Designing an antibody against a WYL domain-containing protein

This site poses a problem of mixed chemistry. On the target, a WYL domain-containing protein from Bacteroidota, hydrophobic side chains on β-strands lie among lysines and exposed backbone groups, beside an acidic loop. A binder must cover the nonpolar surface while accommodating charges of both signs.

Target sequence: AWDGTPFDEYYNNLIGVTKTEKDPVHKVVLQIDPRHAPYVLTKPLHHSQEILKEDEEGTIVSIEVILNFELEREILGFGEHMKVLSPKSLAKKIALRLANAVQGYE

Starting antibody Fv: VH: EVQLVESGGGLVQPGGSLRLSCAASGFTFRGYNIHWVRQAPGKGLEWVASIFTSTGTTSYADSVKGRFTISADTSKNTAYLQMNSLRAEDTAVYYCARLGFRDPDSDVPLLAFDYWGQGTLVTVSS VL: DIQMTQSPSSLSASVGDRVTITCRASQSIDEFLAWYQQKPGKAPKLLIYSADNLKSGVPSRFSGSRSGTDFTLTISSLQPEDFATYYCQQSKSSPYTFGQGTKVEIK

Backbone model:
């Protein structure tokens, strides 16, 4: 339900347009392998994207967003090239979805 | 061994300028976030600014925006804090700190200041 | 800005005591909370990260816990070297704010 929040503030902390009223904003920490990191750095996943670390395993970024289906779709679109490091709830959900997806090919 | 060594502190008049340095050793400097944190005499810790050493991306506390500039020179493994238009409330010990990421005993991202320098005192006084 | 309210501001305790320090965030910070120890004239030292993870090399008498936006640092059996000031810090969003500190003094 709309609570009088300005339109741009309402969508500030999400990927896509799906939002429920009291969704908390999370800091999502992602590791992207070295080959794919330039895509993410050139086209940030969200305007809140920050680079936290860069090393031989890849680039670590964070975004501050609500956890919604569109976020999951973005992450899954990178497959094994993007790993959720935090929050643990999102990491577990992505892992489960990948495991279930593999079952469909076995 | 990871080390961060600050230098450049001293006494300066209000409105003056000072440049602090944070010399890093014992780790691959490029690819880390380096932060400045200050502590006024007898007071708590206050975050000031950060820089990601690979891209030069910066962030600042509102209290210092427009007056302080953080920078890094990866060829010298050194971060800098240029402080302009200094005020009495900027008087503090200035620490540089590294945002850590990995702990050898855990797969959990660290995301805290795992190494700090010894600090350098800046006094702003007429 | 996310405010970190730390309590108590000071406490007196004896060697062997169990000491508890709390920190409350003004909004959700997930697990992005660290605890530091600072002795006079020294830089802070990281003790706990991600709310409840003990940094390598820190004695096991230190532990952290989280309940919602309330975070706790516990020292199970206070030692002479533990008399110091303790700070919490959120690392979720800039500015990366600290609590006001808790000074632990010998009784």

Residues are numbered sequentially along each chain, not by an antibody scheme. Every structure and change in binding described here comes from computation, not from measurement.

In the starting model, the heavy chain lies mainly along target residues Ile51 to Glu57, while the light chain meets target His26, Lys27 and Ser86. Each variant is made from the current lead, initially the starting Fv, and compared with it.

1. Heavy-chain p.Ser54Asn in CDR-H2 is paired with light-chain p.Ser93Asp in CDR-L3. The serines hydrogen-bond to target Glu54 and Glu64, respectively. Predicted affinity falls, and the starting Fv remains the lead. The asparagine keeps its bond, but the aspartate puts a negative charge near target Glu64. Repulsion is a likely cause, although the two substitutions are not separated.

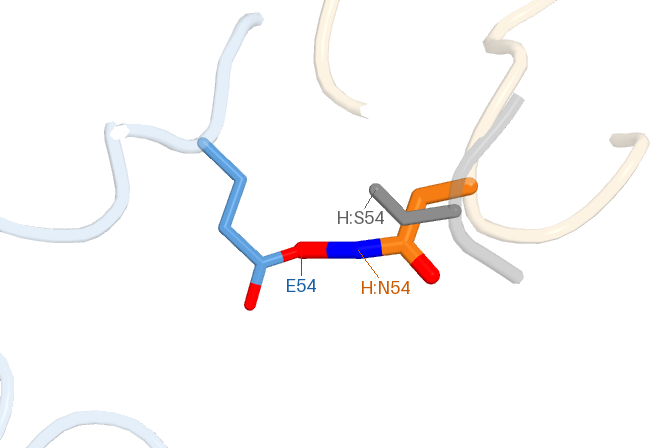
Heavy-chain p.Ser54Asn beside target Glu54, with the old side chain gray, the new one orange and the target blue. These views use one predicted model apiece and draw its polar contacts as dashes; a bond that most other predictions lack is treated as absent in the text.

2. Heavy-chain p.Phe52Arg replaces a CDR-H2 ring that rests against target Ile51, Lys53 and Glu54. The modelled interaction gets weaker, so the substitution is dropped. The arginine cannot be placed reliably, leaving its contacts unknown. A flexible, charged chain may be a poor replacement for a flat ring against this strand.

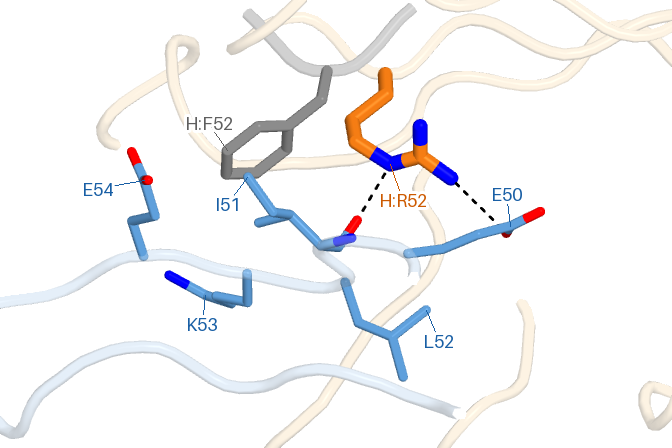
Heavy-chain p.Phe52Arg with target residues Glu50 to Glu54.

3. Heavy-chain p.Arg30Phe in CDR-H1 comes with heavy-chain p.Pro109Val in CDR-H3. The arginine forms a salt bridge with target Glu54, and the proline lies against target Leu85. Predicted affinity is about the same, and the lead is unchanged. Valine preserves the hydrophobic contact, whereas phenylalanine only grazes the glutamate. The salt bridge may contribute little, or a new hydrogen bond from light-chain Tyr96 to target Lys27 may offset its loss.

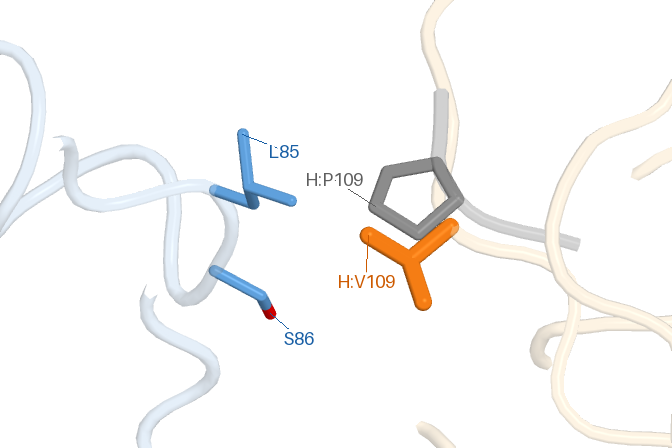
Heavy-chain p.Pro109Val near target Leu85 and Ser86.

4. Heavy-chain p.Asp114Glu lengthens a CDR-H3 side chain that has no stable contact with the target. The modelled interface improves, and this variant becomes the current lead. The glutamate makes no stable contact either, but other residues shift: heavy-chain Phe101 trades target Leu85 for Leu52, and heavy-chain Leu111 trades target Leu52 for Val29. An indirect effect on loop shape is possible, though the contacts do not clearly explain the gain.

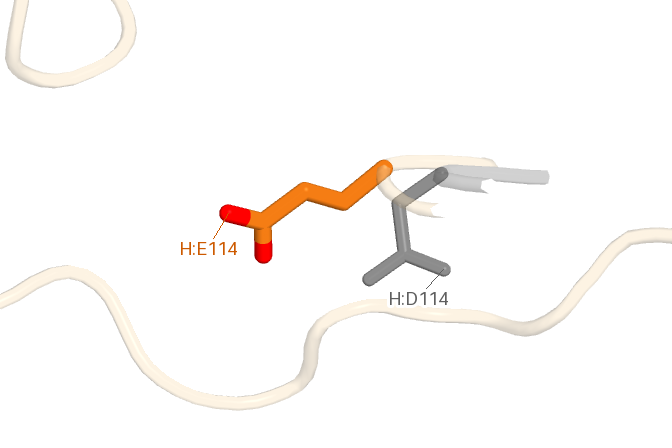
Heavy-chain p.Asp114Glu, with no target residue near enough to show.

5. Light-chain p.Lys92Asn alters a CDR-L3 residue that hydrogen-bonds to the backbone of target Val25, lies along target His26 and Lys27, and bonds to the latter through its own backbone. Predicted affinity falls sharply, and the variant is set aside. Asparagine only brushes target Lys27, and light-chain Asp30 and Glu31 each lose a hydrogen bond. The shorter side chain probably gives up these interactions without enough gained in return.

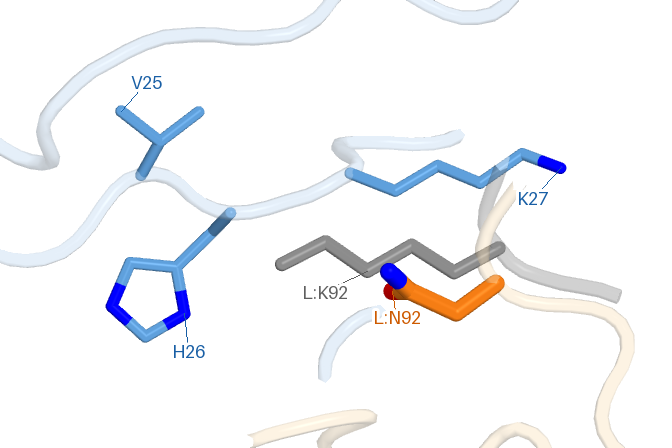
Light-chain p.Lys92Asn with target Val25, His26 and Lys27.

6. Heavy-chain p.Phe101Ile and light-chain p.Phe32Leu exchange rings for aliphatic groups. The first ring, in CDR-H3, touches target Leu52, Lys53 and Ile60; the second, in CDR-L1, covers target Lys27, Val29 and Ser86. The modelled interface deteriorates, and neither is adopted. Isoleucine keeps the same partners, while leucine retains only target Lys27. Reduced light-chain coverage is a plausible cause, but the isoleucine may also contribute.

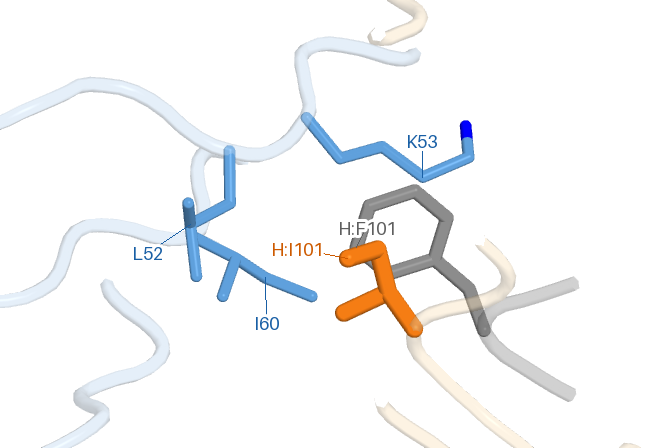
Heavy-chain p.Phe101Ile among target Leu52, Lys53 and Ile60.

7. This variant combines heavy-chain p.Tyr32Thr and p.Ser54Tyr with light-chain p.Ser91Asp. The CDR-H1 tyrosine rests on target Lys53 and hydrogen-bonds to target Asp55, the heavy-chain serine bonds to target Glu54, and the CDR-L3 serine uses its backbone to bond to target Lys27. The modelled interaction gets much weaker, so the lead stands. No dependable pose emerges, and the loss cannot be assigned to any one substitution.

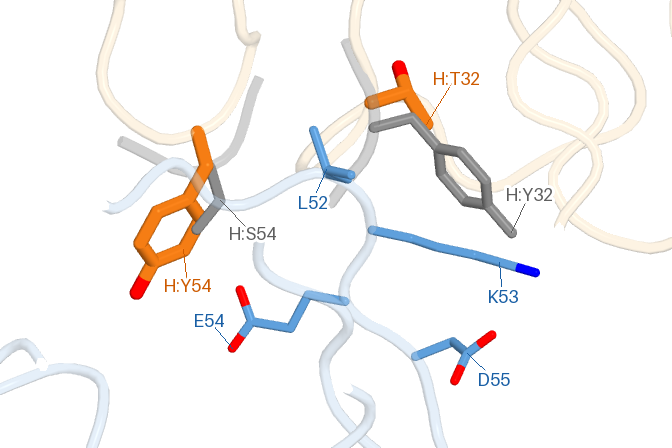
Heavy-chain p.Tyr32Thr and p.Ser54Tyr with target residues Leu52 to Asp55.

8. Heavy-chain p.Phe52Tyr accompanies light-chain p.Phe32Pro. In the current lead, the heavy-chain ring contacts target Ile51 and Lys53, and the light-chain ring contacts target Lys27, Val29 and Ser86. Predicted affinity falls steeply, and both are discarded. Tyrosine adds hydrogen bonds to target Glu54, but proline has no lasting target contact, and its CDR-L1 neighbours lose hydrogen bonds. Removing the ring and constraining that backbone probably outweighs the added bonds.

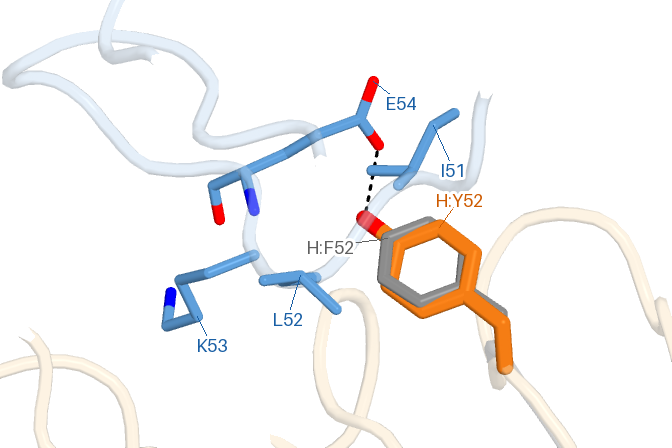
Heavy-chain p.Phe52Tyr alongside target residues Ile51 to Glu54.

9. Heavy-chain p.Gly31Tyr and light-chain p.Glu31Pro change the first CDR of each chain. The glycine shares a backbone-to-backbone hydrogen bond with target Glu54; the glutamate bonds to target Ser86 and touches target Pro87. The modelled interface deteriorates greatly, leaving the lead in place. The pose shifts, the tyrosine backbone bonds to target Lys83, and the proline finds no steady partner. The bulky ring may not fit the original arrangement, and proline may also disturb CDR-L1.

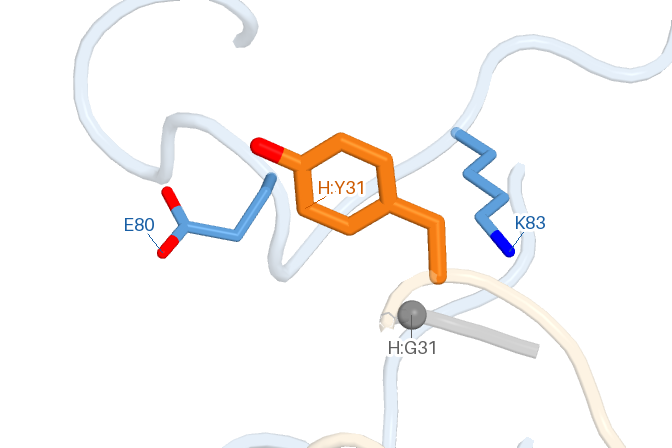
Heavy-chain p.Gly31Tyr near target Glu80 and Lys83, with the old binder laid onto the new pose.

10. Heavy-chain p.Thr53Ala is combined with light-chain p.Asn53Asp and p.Lys92Asn. The CDR-H2 threonine has no stable target contact, the CDR-L2 asparagine just reaches target Lys88, and the lysine engages target Val25, His26 and Lys27. Predicted affinity rises, and all three enter the current lead. Light-chain Asp53 and its neighbour Asp52 now both form salt bridges with target Lys88, which sits in a helix. Light-chain Asn92 again makes little contact. Since it is unfavorable alone, the new charge pairing probably compensates, although a role for the alanine cannot be excluded.

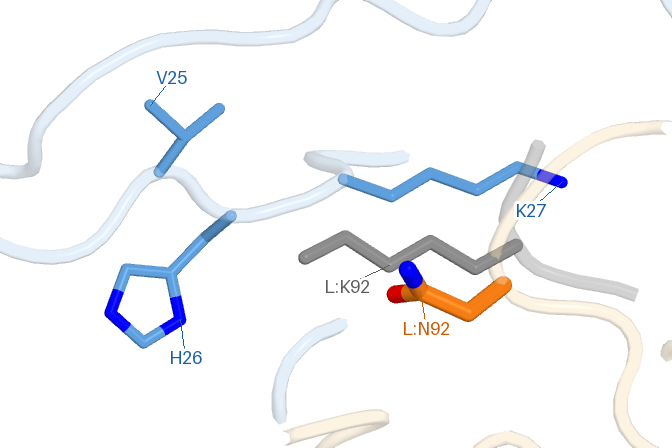
Light-chain p.Lys92Asn beside target Val25, His26 and Lys27.

11. Light-chain p.Glu31Asp shortens a residue that now touches target Pro87 and Lys88 and hydrogen-bonds to the backbone of the latter. The modelled interaction is essentially unchanged, so the lead keeps glutamate. Aspartate loses the proline contact but preserves those with target Lys88, suggesting that either acid suits this position.

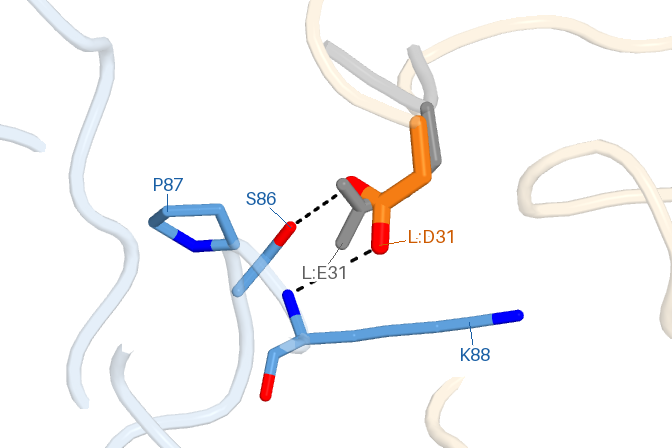
Light-chain p.Glu31Asp with target Ser86, Pro87 and Lys88.

12. Heavy-chain p.Asn33Trp in CDR-H1 comes with heavy-chain p.Asp107Gly in CDR-H3. The asparagine hydrogen-bonds to the backbone of target Ile51, while the aspartate has no persistent target contact. The modelled interaction gets stronger, and both are carried forward. Tryptophan keeps the bond and also lies against target Leu52; elsewhere, heavy-chain Thr28 bonds to target Glu56 and light-chain Tyr96 to target Lys27. An indole offers both a hydrogen-bond donor and a broad nonpolar face, which plausibly suits this strand, though the glycine may share the credit.

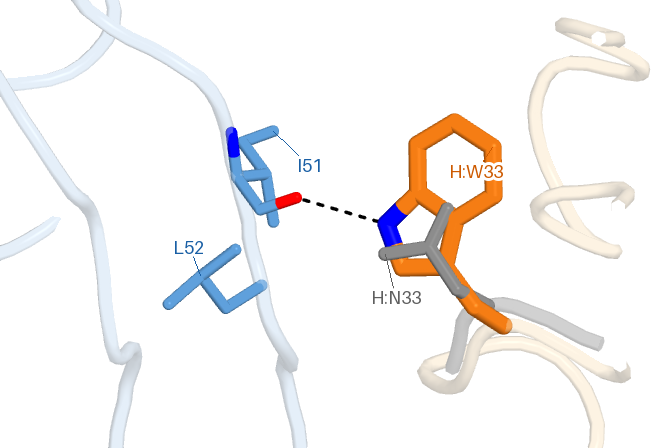
Heavy-chain p.Asn33Trp next to target Ile51 and Leu52.

13. Light-chain p.Asp30Leu in CDR-L1 and p.Asp52Gln in CDR-L2 replace two acids. The first hydrogen-bonds to target His26, and the second forms a salt bridge with target Lys88. Predicted affinity falls, and the lead retains both aspartates. Leucine settles against target His26 and Pro87, while glutamine holds no steady contact. The added nonpolar contact apparently does not repay the lost polar interactions.

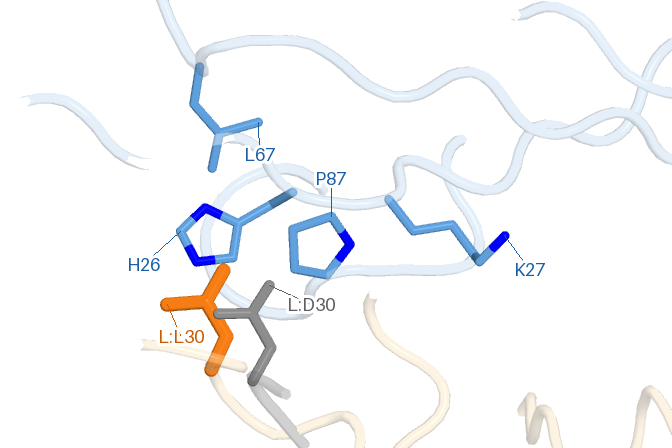
Light-chain p.Asp30Leu with target His26, Lys27, Leu67 and Pro87.

14. Heavy-chain p.Phe101Asp changes the ring that sits against target Leu52, Lys53 and Ile60. The modelled interface deteriorates markedly, and phenylalanine stays. Aspartate makes only a glancing contact with target Lys53. Despite that nearby positive charge, the patch seems to call for nonpolar surface, which can meet the hydrocarbon stem of a lysine as well as leucine and isoleucine.

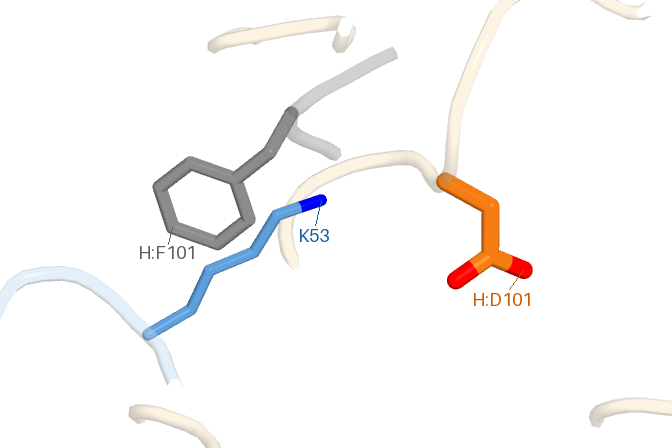
Heavy-chain p.Phe101Asp near target Lys53, with the old binder laid onto the new pose.

15. Heavy-chain p.Gly31Asn is joined by light-chain p.Ser91Asn and p.Tyr96Phe, both in CDR-L3. The glycine backbone pairs with that of target Glu54, while the serine backbone and the tyrosine hydrogen-bond to target Lys27. A large fall in predicted affinity follows, and none is kept. Both asparagines preserve the backbone bonds, and the heavy-chain one adds contacts with target Glu54, but phenylalanine, lacking a hydroxyl, loses target Lys27. Heavy-chain Thr28 and Tyr32 also lose their bonds to the acidic loop, so disturbance of CDR-H1 may contribute.

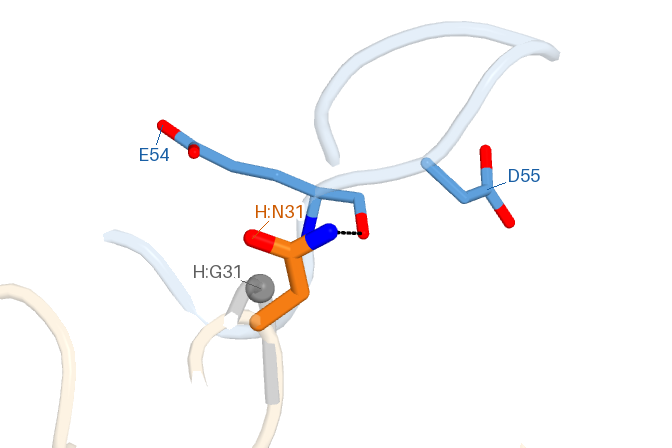
Heavy-chain p.Gly31Asn beside target Glu54 and Asp55.

16. Heavy-chain p.Tyr32Phe and p.Phe101Val alter two rings that touch target Lys53. The tyrosine also contacts and hydrogen-bonds to target Asp55, and the phenylalanine also meets target Leu52 and Ile60. The modelled interaction gets far weaker, and the lead is unchanged. The new phenylalanine loses target Asp55, while valine keeps its predecessor's partners with a smaller surface. The missing hydroxyl, the reduced bulk or both could be responsible.

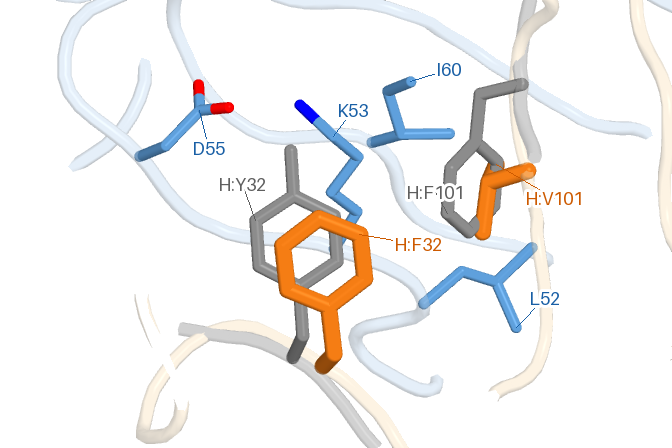
Heavy-chain p.Phe101Val and p.Tyr32Phe with target Leu52, Lys53, Asp55 and Ile60.

17. Heavy-chain p.Gly31Ala adds a methyl group to the residue whose backbone pairs with target Glu54. Predicted affinity falls sharply, so glycine is retained. Alanine keeps that bond and touches target Glu54 and Asp55, but heavy-chain Thr28 loses its bond to target Glu56, and heavy-chain Tyr32 no longer rests on target Asp55. Glycine probably permits a close approach or backbone shape that side chains disrupt, consistent with the tyrosine and asparagine variants here.

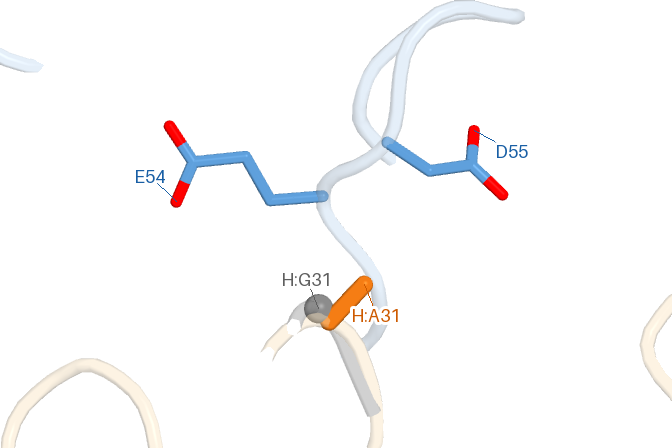
Heavy-chain p.Gly31Ala with target Glu54 and Asp55.

18. Heavy-chain p.Arg102Ser replaces a CDR-H3 residue that forms a salt bridge with target Glu57. Predicted affinity holds roughly steady, and the lead keeps arginine. Serine makes no stable target contact, so the bridge appears to add little, perhaps because pairing the charges scarcely repays their loss of water.

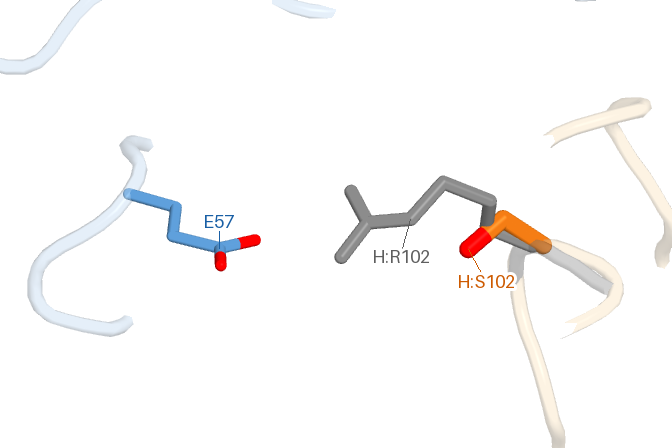
Heavy-chain p.Arg102Ser near target Glu57.

The best design overall is variant 12, whose predicted affinity is far above that of the starting Fv and whose interface is modelled with confidence. It carries heavy-chain p.Asn33Trp, p.Thr53Ala, p.Asp107Gly and p.Asp114Glu, with light-chain p.Asn53Asp and p.Lys92Asn.

Final sequence: VH: EVQLVESGGGLVQPGGSLRLSCAASGFTFRGYWIHWVRQAPGKGLEWVASIFASTGTTSYADSVKGRFTISADTSKNTAYLQMNSLRAEDTAVYYCARLGFRDPDSGVPLLAFEYWGQGTLVTVSS VL: DIQMTQSPSSLSASVGDRVTITCRASQSIDEFLAWYQQKPGKAPKLLIYSADDLKSGVPSRFSGSRSGTDFTLTISSLQPEDFATYYCQQSNSSPYTFGQGTKVEIK

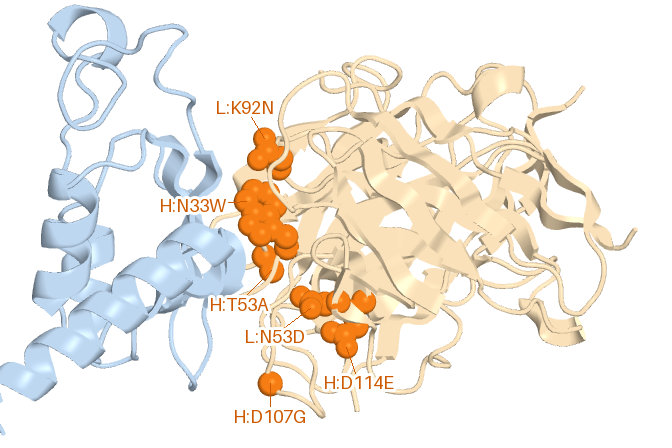
The whole final complex, with the target pale blue, the binder pale orange and side chains that differ from the start as orange spheres.

On the heavy chain, the predictions favor Gly31 against the backbone of target Glu54, with aromatic residues around it. These are Phe101 on target Leu52, Lys53 and Ile60, Phe52 on target Ile51, and two rings that also hydrogen-bond: Tyr32 to target Asp55 and Trp33 to the backbone of target Ile51. Single substitutions support heavy-chain Gly31, Phe52 and Phe101, as well as Glu114 outside the contact surface; evidence for the tyrosine and tryptophan comes from combinations.

On the light chain, the predictions favor the Phe32 ring over target Lys27 and Val29, acids at positions 52 and 53 facing target Lys88, and hydrogen bonds from Asp30 and Tyr96 to target His26 and Lys27, all inferred from combined substitutions. Light-chain position 31 accepts either acid, and lysine is preferred at position 92 when that position alone is changed.

The models argue against any side chain at heavy-chain position 31, charged replacements for the heavy-chain phenylalanines at 52 and 101, proline at light-chain positions 31 or 32, and an acid beside target Glu64. The salt bridges from heavy-chain Arg30 and Arg102 appear dispensable by comparison.